Design review of a minibinder against a Bacilli integrase

Target sequence: MRIQMRLSKEARVVLEELKLEYLKKGEDKTSGVIVDEIFKHFSSNFQKVDWKSVQSAPKFNEILADYTSVNPTTLNLSNSTISTMSYIRDHFNYILDMKRTVYRSFVIRLVLKAYKLEKEGTDIYL

Starting binder sequence: SRKKLIDIIYVYIKFFEKVVPDMVAKGEDSSEAESTVDEAHDLLDSGEPKKSFKLLYNAKKKNKSDIYKKHSAELKKKVAEAKKKHQ

Backbone model:
Amino acid sequence: MRIQMRLSKEARVVLEELKLEYLKKGEDKTSGVIVDEIFKHFSSNFQKVDWKSVQSAPKFNEILADYTSVNPTTLNLSNSTISTMSYIRDHFNYILDMKRTVYRSFVIRLVLKAYKLEKEGTDIYL
Amino acid sequence: SRKKLIDIIYVYIKFFEKVVPDMVAKGEDSSEAESTVDEAHDLLDSGEPKKSFKLLYNAKKKNKSDIYKKHSAELKKKVAEAKKKHQ
Repeated sequence: MRIQMRLSKEARVVLEELKLEYLKKGEDKTSGVIVDEIFKHFSSNFQKVDWKSVQSAPKFNEILADYTSVNPTTLNLSNSTISTMSYIRDHFNYILDMKRTVYRSFVIRLVLKAYKLEKEGTDIYL
Repeated sequence: SRKKLIDIIYVYIKFFEKVVPDMVAKGEDSSEAESTVDEAHDLLDSGEPKKSFKLLYNAKKKNKSDIYKKHSAELKKKVAEAKKKHQ
């Protein structure tokens, strides 16, 4: 499924950094494939993640920052990623007490922050 | 006034929140409208209401979809009501 959404500057930087890492290994992955892989990583265990602590963590907080002059990002996502995103969105709307409805752009940003924190050795689990 | 601006921002956010389910029902990509709502809230939360309004206004103005047109009369009415409330 092809979607267009605005992501934060730092969220886009994270995706480009991951693309570069794979390119150095000889793999030319799109941003959509990278997002697919990250959502697959969390698909069976997202309820075990401490999302409140991830959201409040000072490291990588720029991933959640306001948008400044950002063009939409085109993502080609698998159906399983779209489904996982929907489940995680429902989970966020229930557990985070945001006093607003959150949508897929917020979901992707918080999930990317969780992935970065875990990759760098932070314990993100309950 | 700041209160007037914030009321108008929430009127626009409600407009986009009505657009999203209509786009989904028609099989249209709602992700741009969804991102607009998320970003508008993020800008409000970071103390940037003028930027939040500019984003919402430009996003509404730029889109010519029939779904946006369907909700535009109510948006115009609600914005006028919010302006009168703060005279």

The target is an integrase from Bacilli, possibly a single domain of it, and the binder has 87 residues. Every structure here is a model, and every gain, loss or tie is a computed estimate rather than a measurement.

The site includes the target's loop from K99 to Y103, the helix that follows it (R104 to R109), a second loop from A65 to T68, and the stretch around Q4 and R6. It is rich in basic and aromatic side chains. The starting binder meets it mainly with helix 2, whose acidic residues pair with the target's R6, R100, R104 and R109. The starting design is the first lead, and each trial is made from and compared with the current lead.

Trial 1. The edit is S35N, in helix 2, where the binder's serine rests against the target's R6 and hydrogen bonds to its backbone. For this variant, we'd expect binding to be much stronger than the starting design's. N35 lies against the target's M5 instead. Elsewhere, the binder's E17 gains a hydrogen bond to T101, V20 meets Y103, and D38 forms a salt bridge with R100, while the polar links from D29, E32 and T36 to the target's Q4 and R6 disappear. The benefit may come from the binder settling toward the R100 to Y103 loop, more than from the asparagine's own contact. S35N is carried forward.

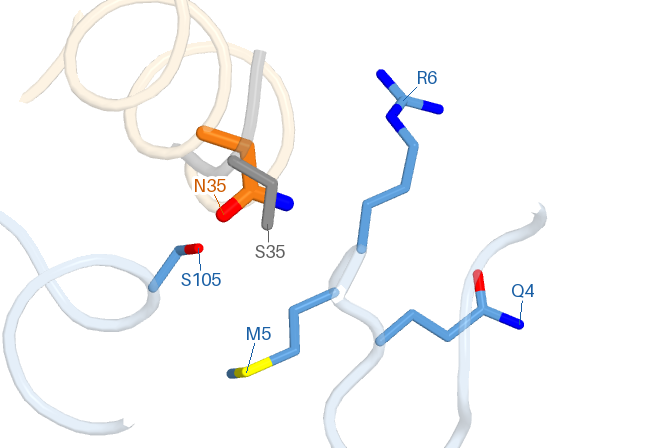
S35N near the target's Q4, M5, R6 and S105, with the old side chain in gray, the new one in orange and target residues in blue. The close-ups each come from a single predicted structure, whose polar contacts are dashed; some don't hold up in repeat predictions, and the text doesn't count them.

Trial 2. The edits are E28L, H41G and E48K. The binder's E28 and E48 sit in loops without lasting target contacts, and H41, in helix 2, lies against the target's R100. Together, the edits are predicted to strengthen binding. L28 still makes no stable contact, G41 hydrogen bonds to R100 through its backbone, and K48 forms a salt bridge with the target's D66. The binder's Y10 also reaches K99, while D38 gives up its links to R100. Extra room for the arginine and a positive charge beside D66 are both plausible reasons, but no edit is tested alone. All three join the lead.

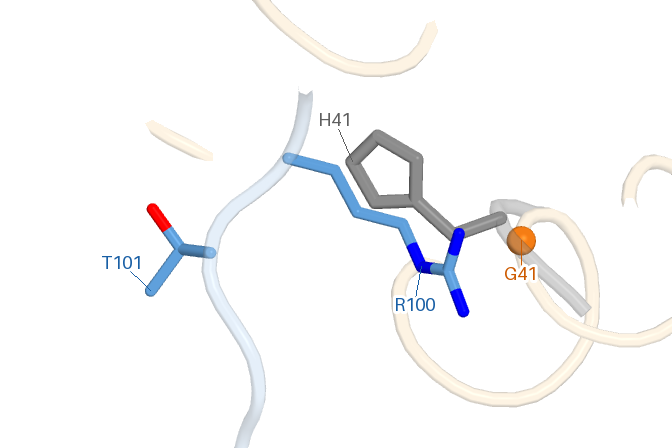
H41G beside the target's R100 and T101.

Trial 3. The edit is E17D, in helix 1. The binder's glutamate sits against the target's T101 and hydrogen bonds to both its side chain and its backbone. With E17D in place, the binder is expected to hold the target more loosely. D17 hydrogen bonds to Y103 and no longer engages T101, and new contacts from the binder's E34 to R104 and N35 to R6 do not compensate. Aspartate keeps the charge but is one carbon shorter, so reach probably matters here. The lead keeps E17.

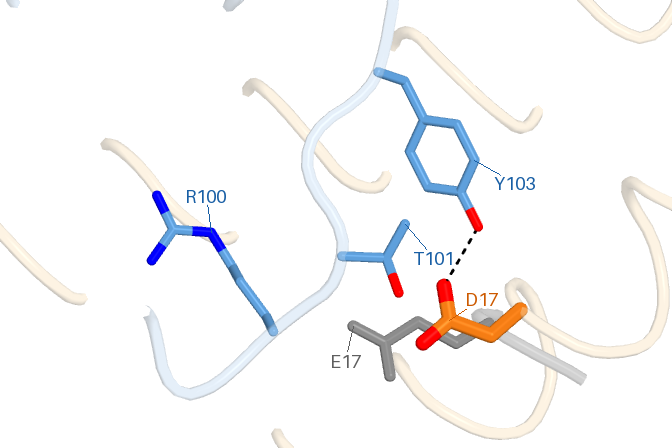
E17D with the target's R100, T101 and Y103.

Trial 4. The edits are E17Y, L43G and K48R. In the current lead, E17 holds the target's T101, while L43 in helix 2 and K48 in the next loop both touch D66, the lysine through a salt bridge. We'd expect this variant to bind far more weakly than the lead. It has no reliably modelled placement on the target, so new contacts cannot be read. Tyrosine removes the carboxylate facing T101, and glycine may loosen helix 2, but the effects cannot be separated. None is kept.

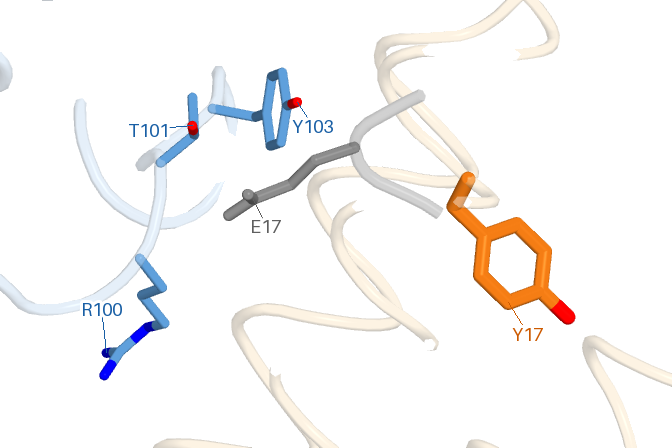
E17Y, overlaid on the earlier design's pose, with the target's R100, T101 and Y103.

Trial 5. The edit is E17R, which replaces the binder's hydrogen-bonding partner for the target's T101. It sharply weakens predicted binding, and the model cannot place the binder with confidence. Arginine has length, but it cannot accept hydrogen bonds as glutamate does, and it brings a positive charge toward the loop carrying K99 and R100. Taken with E17D, this suggests that the position needs both reach and an acidic tip. The edit is dropped.

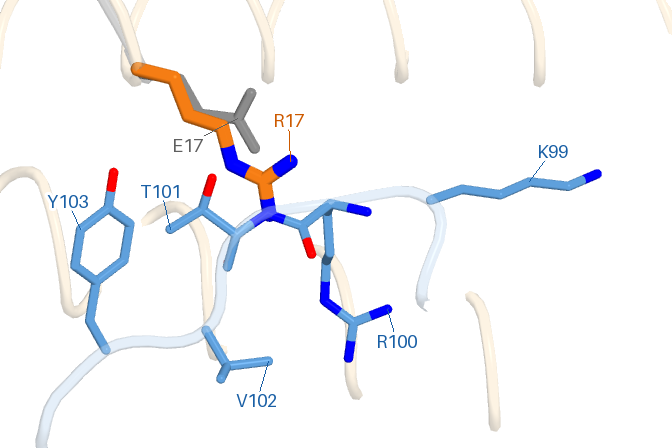
E17R, overlaid on the earlier design's pose, beside the target's loop from K99 to Y103.

Trial 6. The edit is L43A, at the helix 2 leucine that leans on the target's D66. With alanine there, the binder is predicted to bind about as before. A43 only grazes D66, while the binder's D42 comes against that residue and K51 forms a salt bridge with it. The leucine's contact may be worth little, or these neighbors may make up for it. The lead keeps L43.

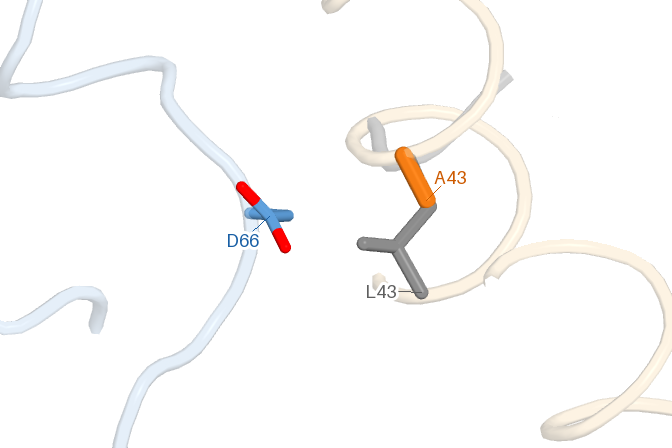
L43A next to the target's D66.

Trial 7. The edits are E17L, V20G and D45G. In helix 1, the binder's E17 bonds to T101 and V20 rests on Y103, and in helix 2, D45 has a salt bridge with R100. For this variant, we'd expect binding to be far weaker than the current lead's. No dependable bound arrangement emerges. Each edit strips a contact with the same target loop, and glycines tend to destabilize helices, so several causes are possible. All three are discarded.

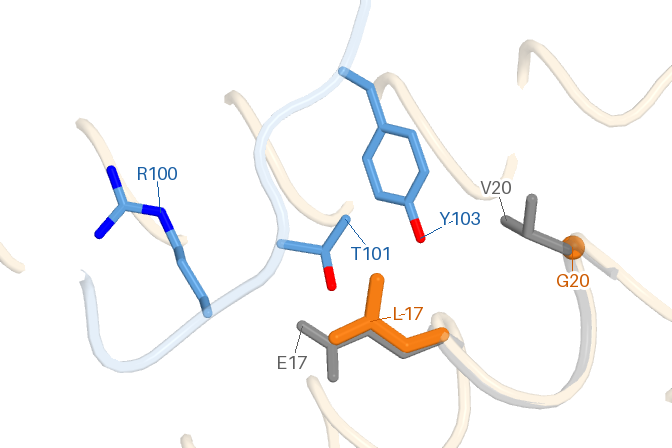
E17L and V20G, overlaid on the earlier design's pose, with the target's R100, T101 and Y103.

Trial 8. The edits are N35L, V37L and L55Y. In helix 2, the binder's N35 touches the target's M5 and V37 touches Y103, while L55 in helix 3 has no persistent target contact. The combination greatly weakens predicted binding and leaves the binder's position uncertain. Larger side chains might crowd the interface or disturb the packing of the helices, though no single edit can be blamed. The lead is unchanged.

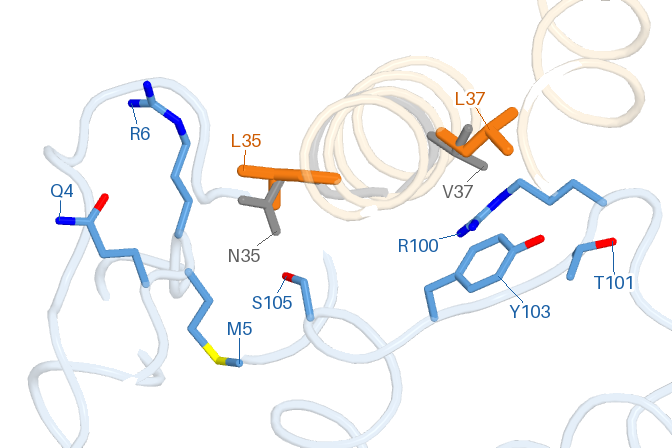
N35L and V37L among target residues including M5, R6, Y103 and S105.

Trial 9. The edit is D42A, in helix 2, where the binder's aspartate forms salt bridges with the target's R100 and R109. With D42A in place, the binder is expected to bind more tightly. A42 sits against the target's Y67. The binder's E39 gains a backbone hydrogen bond to Y67, and both E39 and L43 now touch T68. A small, helix-friendly nonpolar residue probably lets helix 2 nestle against this loop, and it removes an acid from the neighborhood of the target's D66. Salt bridges in a model are not always worth preserving. D42A is carried forward.

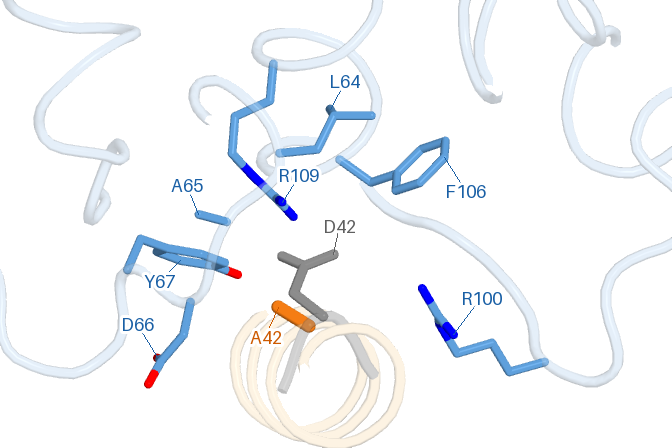
D42A with the target's D66, Y67, R100, F106 and R109.

Trial 10. The edit is L43Y. In the current lead, the binder's L43 touches the target's D66 and T68. We'd expect this variant's binding to be on par with the lead's. Y43 keeps the contact with D66 but not T68, and the binder's E39 loses its hydrogen bond to Y67 and its contact with T68. In exchange, I13 meets R100 and N35 engages Q4 and M5. Since alanine also makes little difference, position 43 appears tolerant of size. The edit is not taken up.

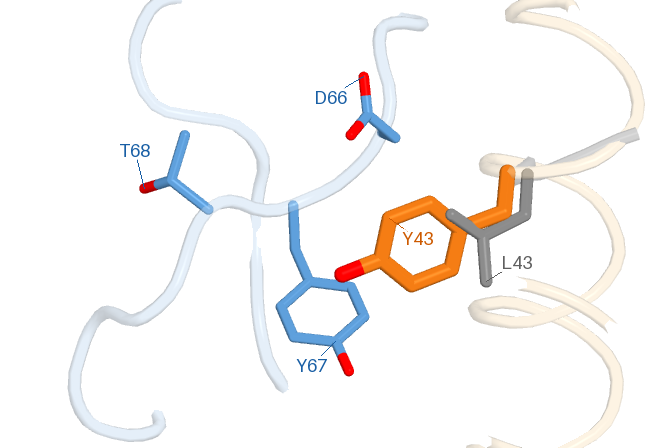
L43Y beside the target's D66, Y67 and T68.

Trial 11. The edit is V37S, at the helix 2 valine that lies against the target's Y103. It weakens predicted binding by a large margin. S37 still touches Y103 and the binder's I13 picks up R100, but the links from E39 to Y67, L43 to T68 and S46 to D66 are lost. A small polar serine probably supports the aromatic ring less well than valine does, and the helix may shift as a result. V37 stays.

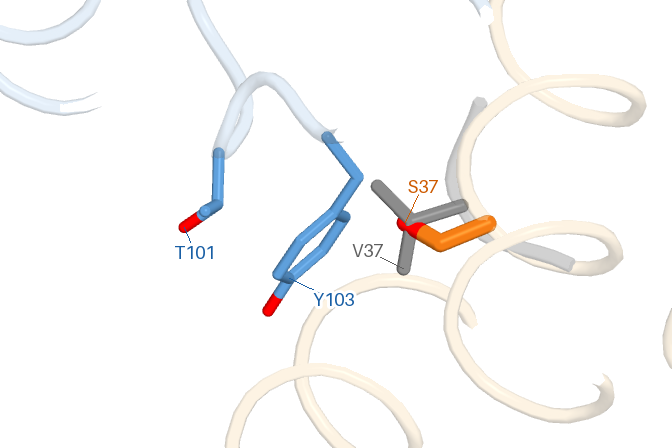
V37S with the target's T101 and Y103.

Trial 12. The edit is E34V, in helix 2, where the binder's glutamate lies along the target's Y103. With valine there, the binder is predicted to bind far more loosely, and no trustworthy complex is found. A short, branched side chain may fail to cover the ring in the same way. The charge may also count, since E34 pairs with the target's R104 in the starting design and in trial 3, though not in the current lead. The edit is set aside.

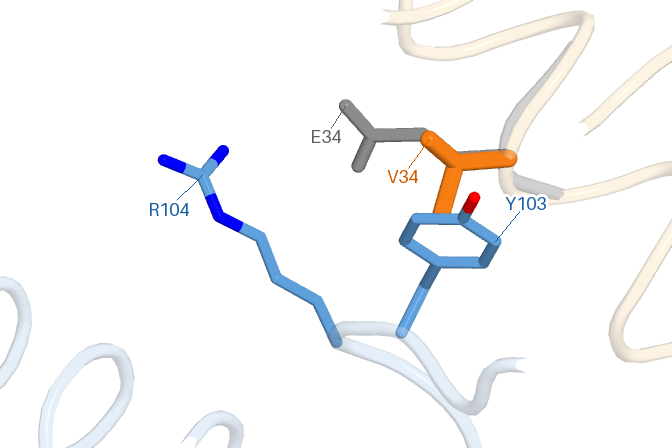
E34V, overlaid on the earlier design's pose, with the target's Y103 and R104.

Trial 13. The edits are V20I, E34V and L55E. The binder's V20 and E34 both contact the target's Y103, and L55 just brushes T68. For this variant, we'd expect binding to be much weaker than the current lead's. Again the model settles on no reliable placement. E34V alone does comparable harm, so we learn only that the other two edits together do not rescue it. None enters the lead.

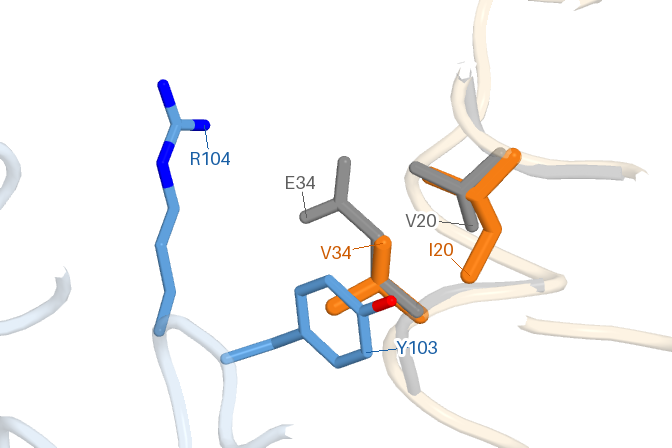
E34V and V20I, overlaid on the earlier design's pose, with the target's Y103 and R104.

Trial 14. The edit is D38N, in helix 2. The binder's aspartate nestles against the target's Y103, S105 and F106 and hydrogen bonds to their backbone, while its own backbone bonds to Y67. D38N severely weakens predicted binding, leaving no well-defined complex. The aspartate seems to cap the start of the target's helix, where exposed backbone NH groups favor a negative charge. Asparagine has nearly the same shape, but it is neutral and swaps an acceptor oxygen for a donor group. D38 stays.

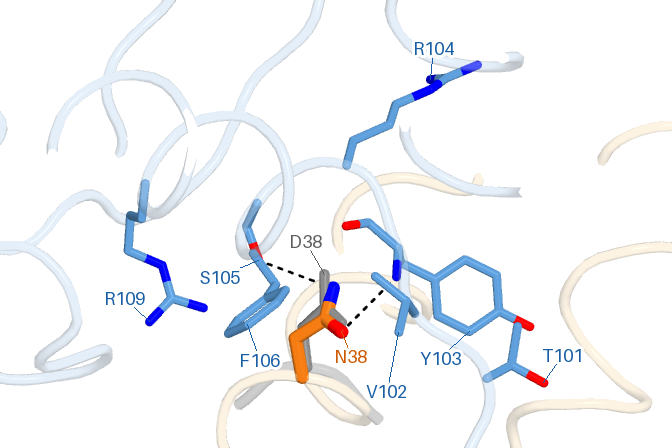
D38N with target residues including Y103, R104, S105 and F106.

Trial 15. The edit is E34K, again at the binder glutamate lying along the target's Y103. With lysine there, the binder is expected to bind much more loosely, and its placement is unresolved. Lysine offers a long, unbranched chain, so length alone seems insufficient. Valine and lysine both remove the negative charge, which suggests that an acid suits this basic surface, although the lead's contacts do not establish that. The lead keeps E34.

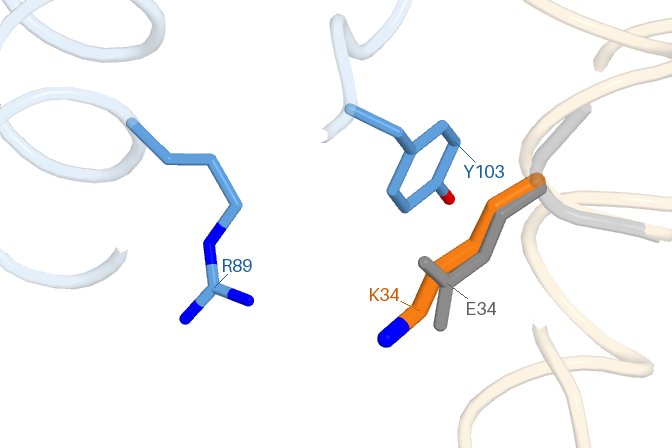
E34K, overlaid on the earlier design's pose, with the target's R89 and Y103.

Trial 16. The edit is L55I, in helix 3, where the binder's leucine makes only a glancing contact with the target's T68. We'd expect binding to be level with the current lead's. I55 has no regular contact with the target. A swap between similar hydrophobic residues at the rim of the interface probably changes little. The lead keeps L55.

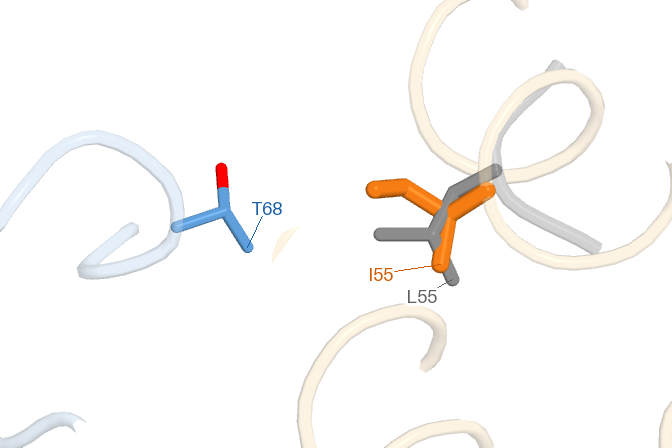
L55I near the target's T68.

The best design overall is the one from trial 9, carrying E28L, S35N, H41G, D42A and E48K. Its interface is modelled with confidence, and its predicted binding is far stronger than the starting design's.

Final binder sequence: SRKKLIDIIYVYIKFFEKVVPDMVAKGLDSSEAENTVDEAGALLDSGKPKKSFKLLYNAKKKNKSDIYKKHSAELKKKVAEAKKKHQ

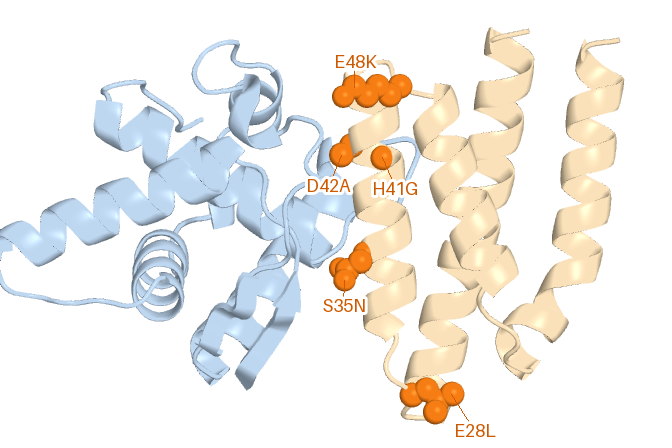
The whole final complex, with the target in pale blue, the binder in pale orange and the side chains that differ from the start as orange spheres.

For this target, the predictions favor a binder anchored on the stretch from T101 to F106. They call for aspartate at binder position 38 to meet the backbone of Y103, S105 and F106, and glutamate at 17 to reach T101. Around the target's Y103, they favor glutamate at 34 and valine at 37. The binder's V20 also touches that ring, but is never edited alone.

Beside this core, the predictions prefer asparagine to serine at 35, and alanine to aspartate at 42, facing the target's Y67. G41 near R100 and K48 near D66 are supported only as a group with L28. The binder's Y10 on K99 and the salt bridges from E39 to R6 and D45 to R100 complete the interface, without individual tests. Position 43 tolerates alanine or tyrosine, and 55 tolerates isoleucine, with no predicted gain. The changes to avoid are shortening E17, reversing the charge at 17 or 34, neutralizing 34 or 38, and putting a small polar residue at 37.